# Fitting a minibinder to a bacterial RES domain

A surface that mixes charged side chains, tyrosine rings and glycine-rich loop backbone makes competing demands on a binder. Nonpolar patches gain from being covered, while polar groups need new partners for the water they lose. That is the problem posed by this site on a bacterial RES domain-containing protein, approached here with an 82-residue helical minibinder. Nothing here is measured: every structure and outcome is a prediction.

Target sequence: MLTVWRVVTERYADTAFSGEGARLYGGRWNPKGVAMVYTAHTQSLALLEMLVQDSPLRAHYVMIPARFPERIVERIDPAGLPADWRDISARGELQQVGATWSQTGTSAVLAVPSAVVPAESNYLINPHHADFVHVEIGAREEWLTDPRLLRRAATPE

Starting binder: SEEAKKKLEEIIKKLKNDEDAYEELKELHDEVGVEGIMELFAEFDVDGKEIVLLMIKLLKKKGDEELLEEFQEAPVDYFNFF

Computed backbone of the complex, before any changes:
């Protein structure tokens, strides 16, 4: 059993694993039109992935765990990615990797390297895959942003 | 709806021109909610993240804390893709 984490606000906690936002806007690993749930291996990686976005940092979030057997996880070999995969210029190629994985339906979960911490993994979940029934979504856990992070986010640059 | 889409188009034009779109934004929000607005953004060839940040700036300037809260929550789910 593997545990992963997704950070959302309370308003969106009940739909956090729908893949709707990614379907509407696209992400690093999916084009528009492809539902996908983005999770991180650890709570700290989930927070770091959120912190690097341009969205305003909030005082209150929720952490939602998901658990699943490793047998439904496929893993990308990072050596098979383009050398510049972390650059915005590679975004289209990564989106095609995720779209192909979703279309072929080879697994419900895909392990990919984090663009922020490449030695660590993020886990993409296809909510429409038949093995999604093996993804156990746990209870939301309140997370309060450390006040020092809030003060740093408010500092003009 | 086609009417809501036209209202959002006008709001986007105003925001990009640094014009006051507050009453128009409130009216559109009353009609479709923040989720409806986010779904409408997906139909435009615009940077929805940029526009939401402009909306947040406007709402802070107007002191509308309730509506501000809603537009600060949506980006966490709609734009947080690793």

The binder meets the target with its third, fourth and fifth helices and a short C-terminal tail. Each round makes one swap in the binder and compares the result with the working design, the best variant so far.

## The tail and its neighboring helices

Round 1 puts isoleucine in place of Val76, on the fifth helix, and the swap is predicted to be harmless. Valine rests against the target's Val8, Thr9 and Tyr61. Isoleucine, one carbon larger, keeps those neighbors and also reaches Met50, but the added contact brings no clear advantage. Valine stays.

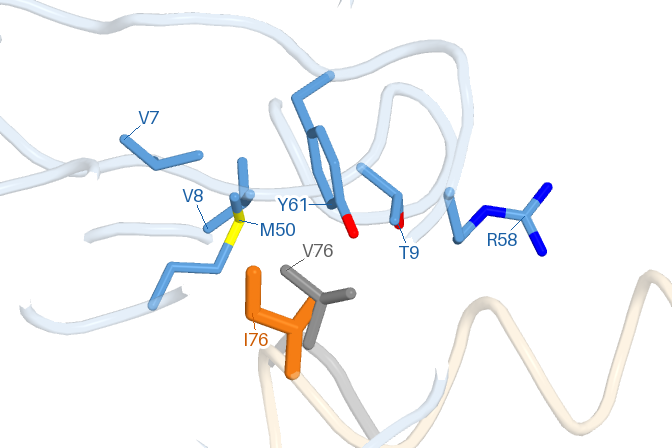
Isoleucine (orange) in place of the binder's Val76 (gray), with target residues including Val8, Thr9, Met50 and Tyr61 in blue. Each close-up shows one of several predicted models, with close polar atoms joined by dashes; the text follows the consensus of the predictions, so the two can differ.

In round 2, tryptophan in place of Phe82, at the tip of the tail, comes out level by the score. Both rings lie against the target's Tyr38, Thr39, Ala40, Glu49 and Asn122. Tryptophan adds target Ala46 but gives up a hydrogen bond from its backbone to Arg28. There seems to be room for either aromatic, and phenylalanine is kept.

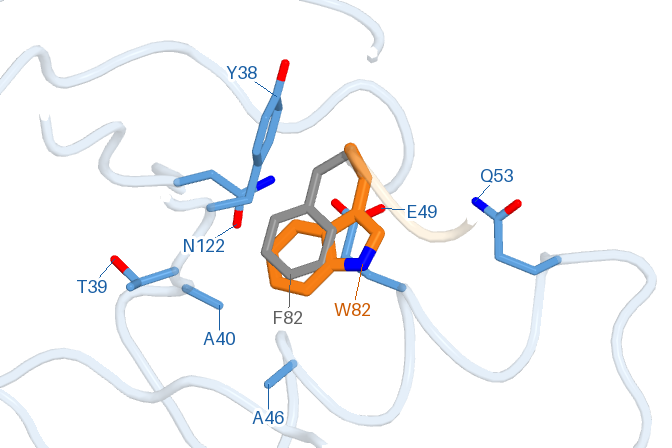
Tryptophan in place of Phe82, among the target's Tyr38, Ala40, Ala46, Glu49 and Asn122.

Round 3 tries arginine in place of Glu39, on the third helix, and the calculation has no preference. Glutamate only grazes the target's Leu24 and Tyr25, whereas arginine forms a salt bridge with its Glu20. Such pairs often yield little when water competes for both charges, which may be the case here. The swap is not kept.

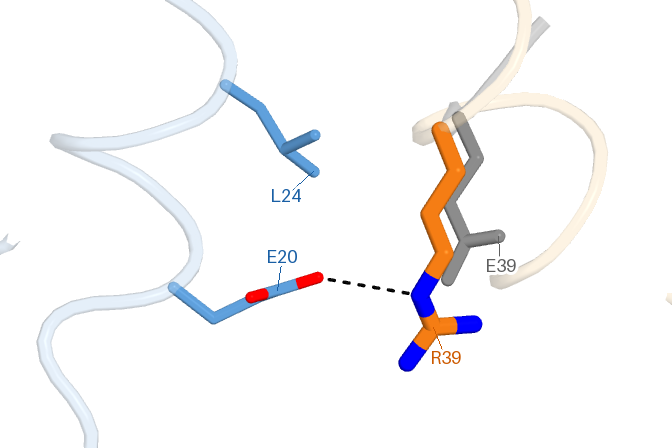
Arginine in place of Glu39, with the target's Glu20 and Leu24.

Proline in place of Phe81, in the tail, gives neither a predicted gain nor a loss in round 4. Phenylalanine touches the target's Ala22, Gly27 and Tyr38. Proline instead meets Met50 and Gln53, with a hydrogen bond from its backbone to the latter. The two arrangements appear to be worth about the same, and the working design stands.

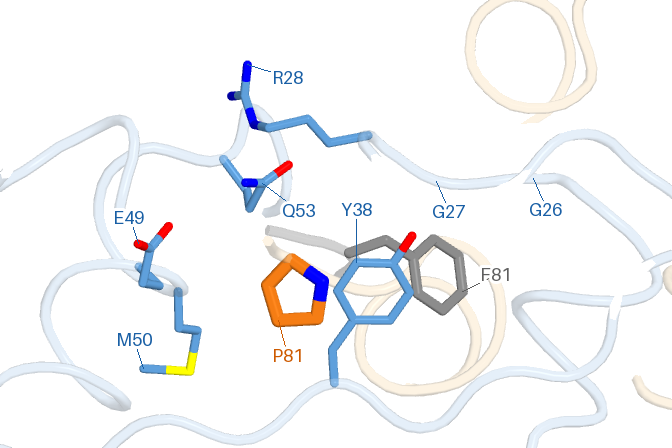
Proline in place of Phe81, with the target's Gly27, Tyr38, Met50 and Gln53.

Round 5 puts lysine in place of Glu39 and leaves predicted binding about where it is. Lysine finds no lasting partner on the target, though elsewhere the binder's Asp77 picks up hydrogen bonds to target Thr9. Position 39 seems indifferent to the sign of its charge, and glutamate remains.

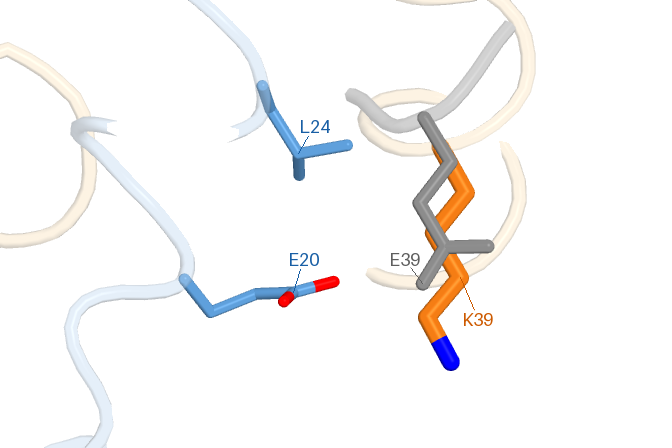
Lysine in place of Glu39, with the target's Glu20 and Leu24.

With histidine in place of Phe79, on the fifth helix, round 6 is a predicted loss. Phenylalanine leans on the target's Tyr25, and a smaller, more polar ring may cover that tyrosine less well. The variant cannot be placed reliably on the target, so this explanation is tentative. Phe79 stays.

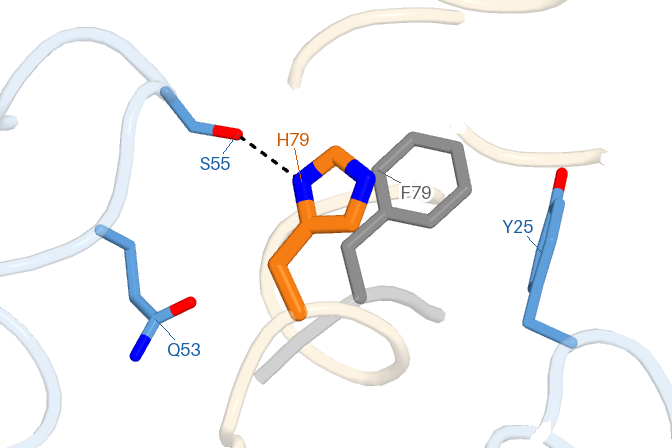
Histidine in place of Phe79, with the target's Tyr25, Gln53 and Ser55.

Round 7 puts glutamine in place of Phe81, and the result is far superior by the score. Glutamine keeps the contacts with the target's Ala22, Gly27 and Tyr38 and adds Gly26. Its backbone also hydrogen-bonds to the backbone of target Arg28, while the binder's Phe82 loses its own bond to that residue. Glycines leave a loop's main chain accessible, and a slim polar side chain plausibly lets the tail settle against it better than a bulky ring does. Gln81 joins the working design.

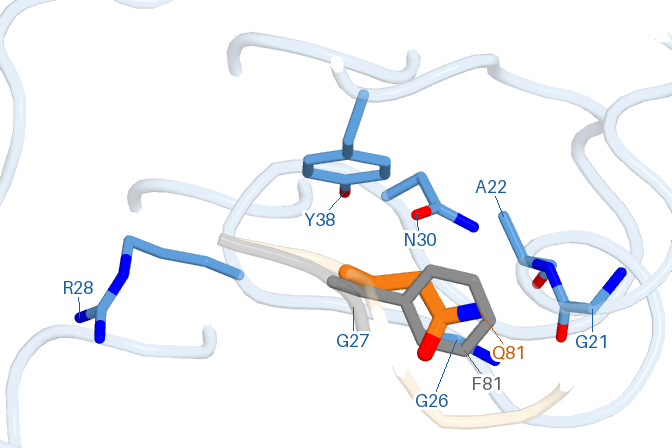
Glutamine in place of Phe81, beside the target's Ala22, Gly26, Gly27, Arg28 and Tyr38.

In round 8, serine in place of Phe82 is predicted to diminish binding sharply. Serine makes a hydrogen bond to the target's Gln53, but the ring's packing against Tyr38, Thr39, Ala40, Glu49 and Asn122 disappears. The binder's Gln81 also slips away from target Gly26. A small polar group apparently cannot make up for so much lost contact, and the swap is dropped.

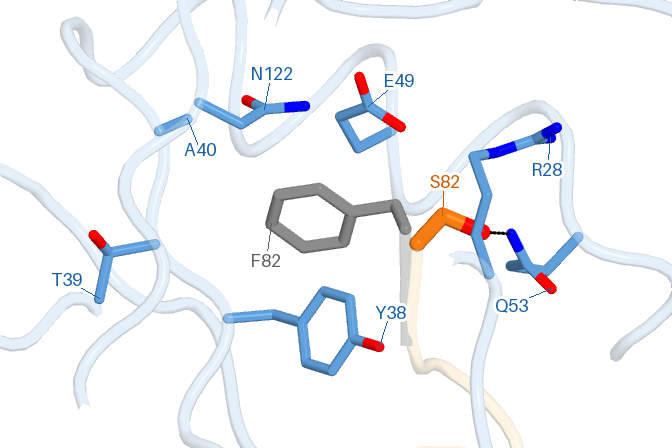
Serine in place of Phe82, with the target's Tyr38, Ala40, Glu49, Gln53 and Asn122.

Round 9 tries glutamine in place of Phe82, which the calculation strongly disfavors. Glutamine hydrogen-bonds to the target's Arg28 and, despite being longer than serine, also abandons the ring's contacts. Since tryptophan is tolerated here and both polar replacements fare badly, the likely requirement is a broad, largely nonpolar face. Phe82 is retained.

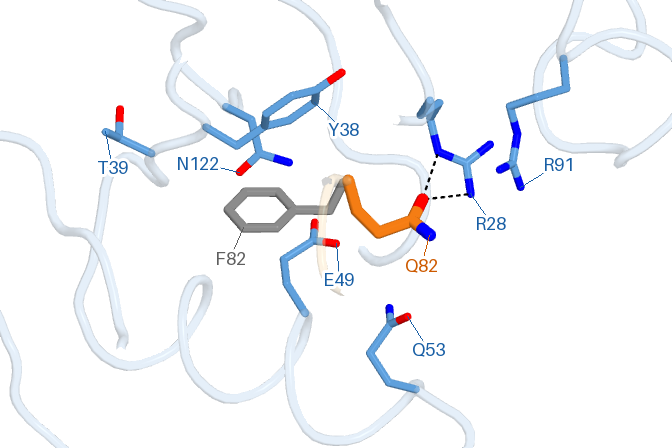
Glutamine in place of Phe82, with the target's Arg28, Tyr38, Glu49 and Asn122.

Arginine in place of Asn80, at the base of the tail, makes round 10 a large predicted loss. Asparagine only brushes the target, while arginine presses against its Met50 and Gln53 and hydrogen-bonds to the backbone of Pro56. Meanwhile the binder's Leu53 loses touch with that proline. The long, charged side chain may disturb more than it contributes, so Asn80 stays.

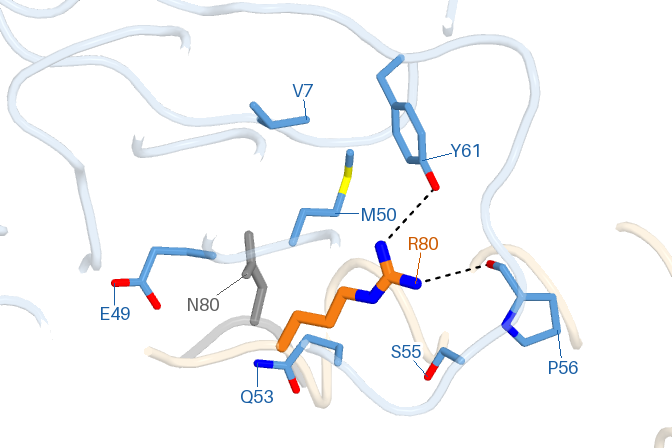
Arginine in place of Asn80, near the target's Met50, Gln53 and Pro56.

## The helical face and the tail beside it

Round 11 puts serine in place of Phe79 and is predicted to be very harmful. The ring that meets the target's Tyr25 is gone, and no dependable model of the complex emerges from which to read new contacts. Together with the histidine result, this suggests a need for a large hydrophobic side chain here. The swap is set aside.

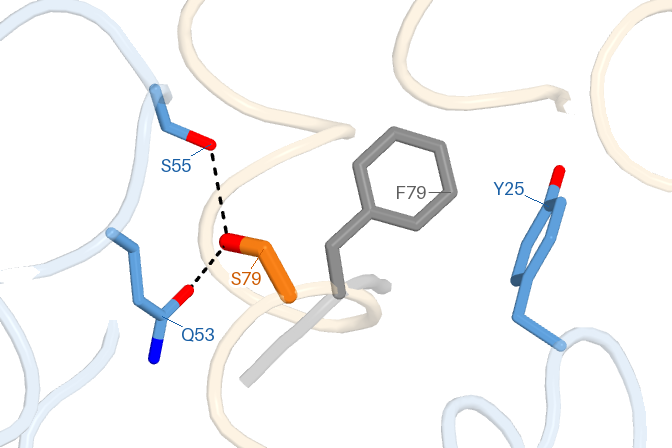
Serine in place of Phe79, with the target's Tyr25, Gln53 and Ser55.

In round 12, methionine in place of Ala42, on the third helix, is inferior by the score. Both residues touch the target's Leu24, so the longer chain finds no new partner. The contacts do not explain the loss, although a methyl group may be all that fits comfortably. Alanine remains.

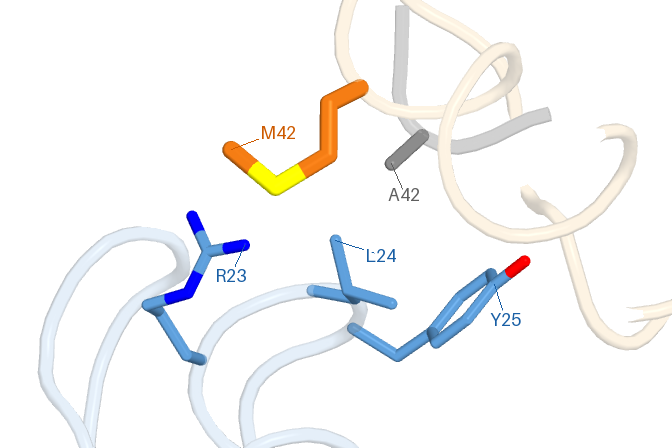
Methionine in place of Ala42, with the target's Arg23, Leu24 and Tyr25.

Round 13 tries phenylalanine in place of Asp77, on the fifth helix, and it is predicted to boost binding greatly. In the working design, aspartate lies against the target's Val8 and Tyr12 without a salt bridge. Phenylalanine keeps Tyr12 and extends to Ala16 and Glu20, and the binder's Asn80 gains contact with target Met50. The ring probably covers this patch better, and it removes a charge that is costly to shield from water. Phe77 is carried forward alongside Gln81.

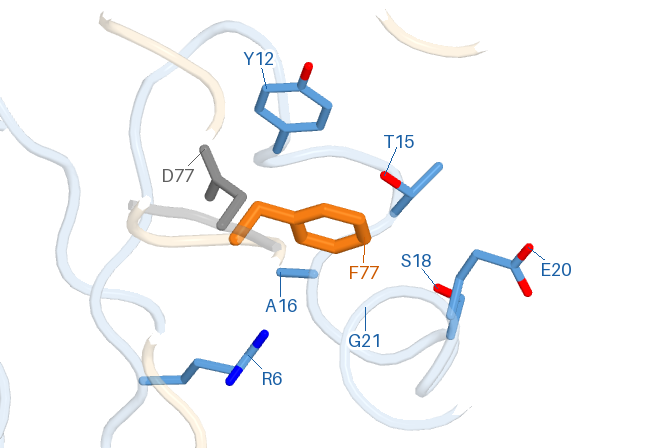
Phenylalanine in place of Asp77, with the target's Arg6, Tyr12, Ala16 and Glu20.

Lysine in place of Asn80 is strongly disfavored by the calculation in round 14. Asparagine now sits against the target's Met50 and Gln53, whereas lysine only skims Tyr38 and Gln53. The whole binder shifts, breaking the hydrogen bonds from its Glu35 to target Tyr12 and from its Met38 backbone to target Tyr25. As with arginine, a long positive side chain seems hard to accommodate, though length and charge cannot be separated here. Asn80 is kept.

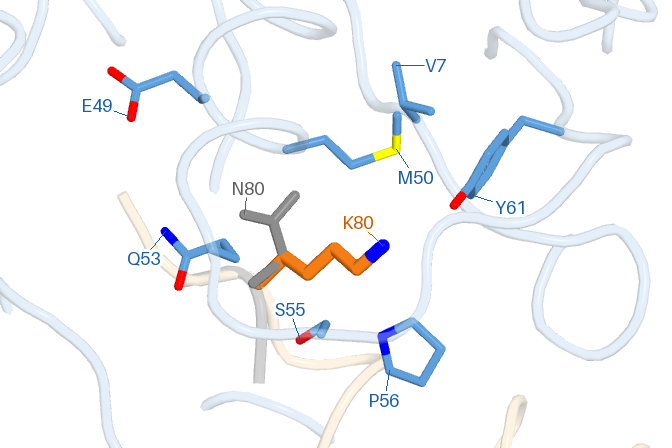
Lysine in place of Asn80, with the target's Glu49, Met50, Gln53 and Pro56.

Round 15 puts leucine in place of Phe41, on the third helix, for a predicted gain. Leucine makes much less contact with the target's Tyr25 than phenylalanine does, but the backbone of the binder's Ala42 now hydrogen-bonds to that tyrosine. Farther away, the binder's Gln72 bonds to target Arg58. Trimming the ring may let the helix seat itself better around Tyr25. Leu41 enters the working design.

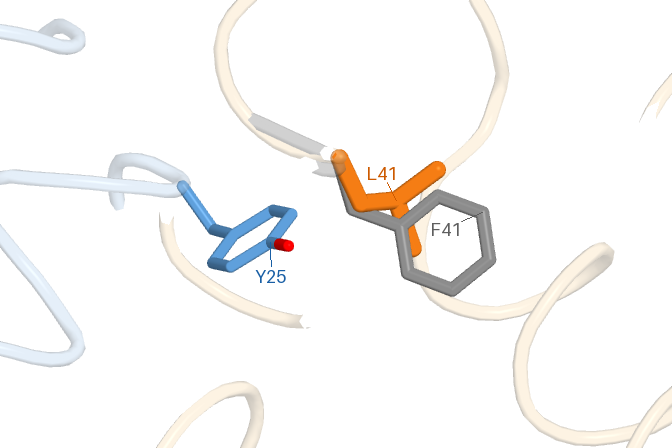
Leucine in place of Phe41, next to the target's Tyr25.

## Along the target's loops

In round 16, asparagine in place of Gln81 is predicted to be harmless. The shorter amide still touches the target's Ala22 and Tyr38, preserves the main-chain pairing with Arg28 and forms a hydrogen bond to the backbone of Gly26. Both amides support the Arg28 pairing, which phenylalanine and proline lack, so it may be the feature that matters. Glutamine stays.

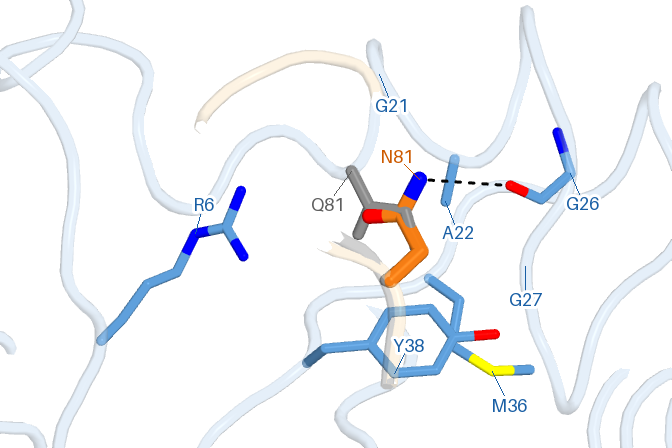
Asparagine in place of Gln81, with the target's Ala22, Gly26, Gly27 and Tyr38.

Threonine in place of Lys49, on the fourth helix, is about even by the score in round 17. Lysine offers a hydrogen bond to the target's Gln53 and a salt bridge to Asp54, while threonine hardly reaches that loop. Either those bonds are worth little, or new contacts, such as the binder's Pro75 against target Ser55, make up for them. Lysine is retained.

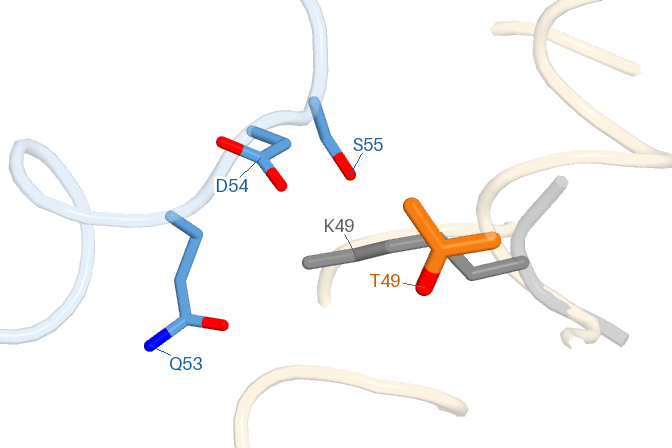
Threonine in place of Lys49, with the target's Gln53, Asp54 and Ser55.

Round 18 tries proline in place of Phe79, and the outcome is a large predicted loss. The contact with the target's Tyr25 vanishes, and proline lands by Arg6 and Gly21 instead. The binder's Glu35 and Met38 also lose their hydrogen bonds to target Tyr12 and Tyr25. Besides removing the aromatic ring, proline lacks a backbone NH and may distort the end of the helix. Phe79 remains.

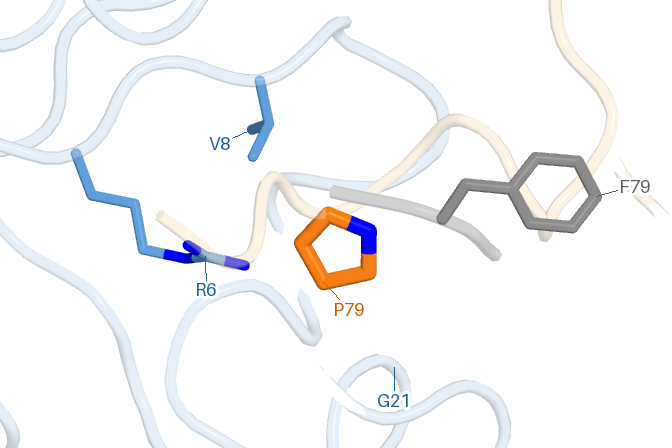
Proline in place of Phe79, with the old binder laid onto the new pose and the target's Arg6, Val8 and Gly21 drawn.

With tyrosine in place of Gln72, on the fifth helix, round 19 shows no clear change in predicted binding. Glutamine's hydrogen bond to the target's Arg58 gives way to a ring resting on Pro56 and Arg58. This looks like an even trade of polar contact for packing, and glutamine is kept.

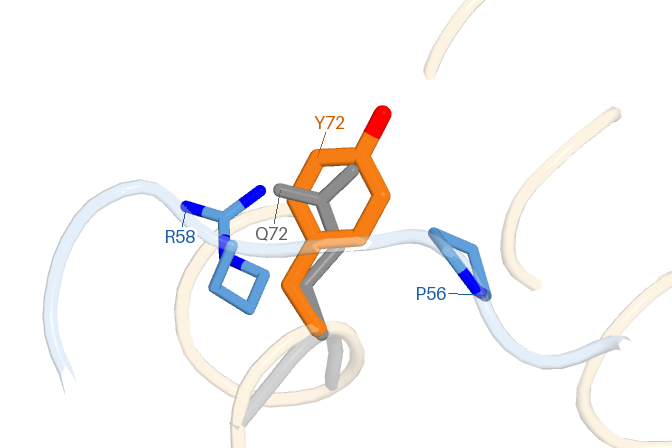
Tyrosine in place of Gln72, beside the target's Pro56 and Arg58.

## The interface as a whole

The best design of the series has leucine in place of Phe41, phenylalanine in place of Asp77 and glutamine in place of Phe81. It is far superior to the start by the score, and its interface is modelled with confidence.

Best design: SEEAKKKLEEIIKKLKNDEDAYEELKELHDEVGVEGIMELLAEFDVDGKEIVLLMIKLLKKKGDEELLEEFQEAPVFYFNQF

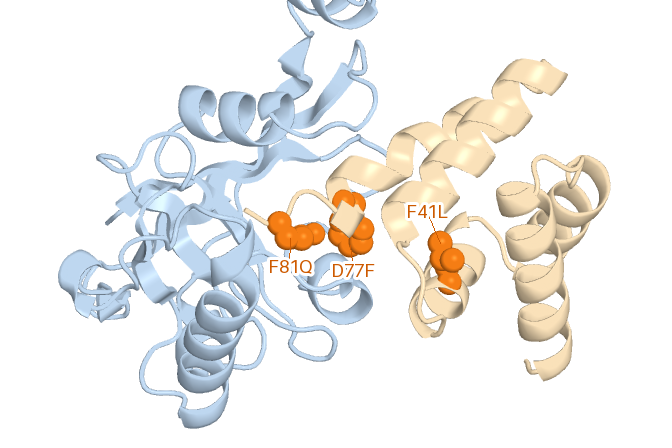
The whole final complex, with the target in pale blue, the binder in pale orange and the swapped side chains Leu41, Phe77 and Gln81 as orange spheres.

The predictions favor a binder whose fifth helix and tail present aromatic rings: Phe77 against the target's Tyr12 and Ala16, Phe79 against Tyr25, and phenylalanine or tryptophan at position 82 against the patch around Tyr38. The binder's Tyr78, never varied, spans target Tyr12 and Tyr25. At position 81 the preference is for an amide, glutamine or asparagine, with the backbone paired to that of target Arg28.

On the third helix, the calculation prefers modest side chains near the target's Leu24 and Tyr25: leucine over phenylalanine at position 41, and alanine over methionine at 42. The binder's Glu35, Glu69 and Glu70 supply modelled salt bridges to target Arg11 or Arg58, though their worth is untested. Binder positions 39, 49, 72 and 76 tolerate the alternatives tried, even when a salt bridge comes or goes.

The swaps to avoid, by these predictions, are histidine, serine or proline at position 79, serine or glutamine at 82, and arginine or lysine at 80, where the compact, neutral asparagine is favored.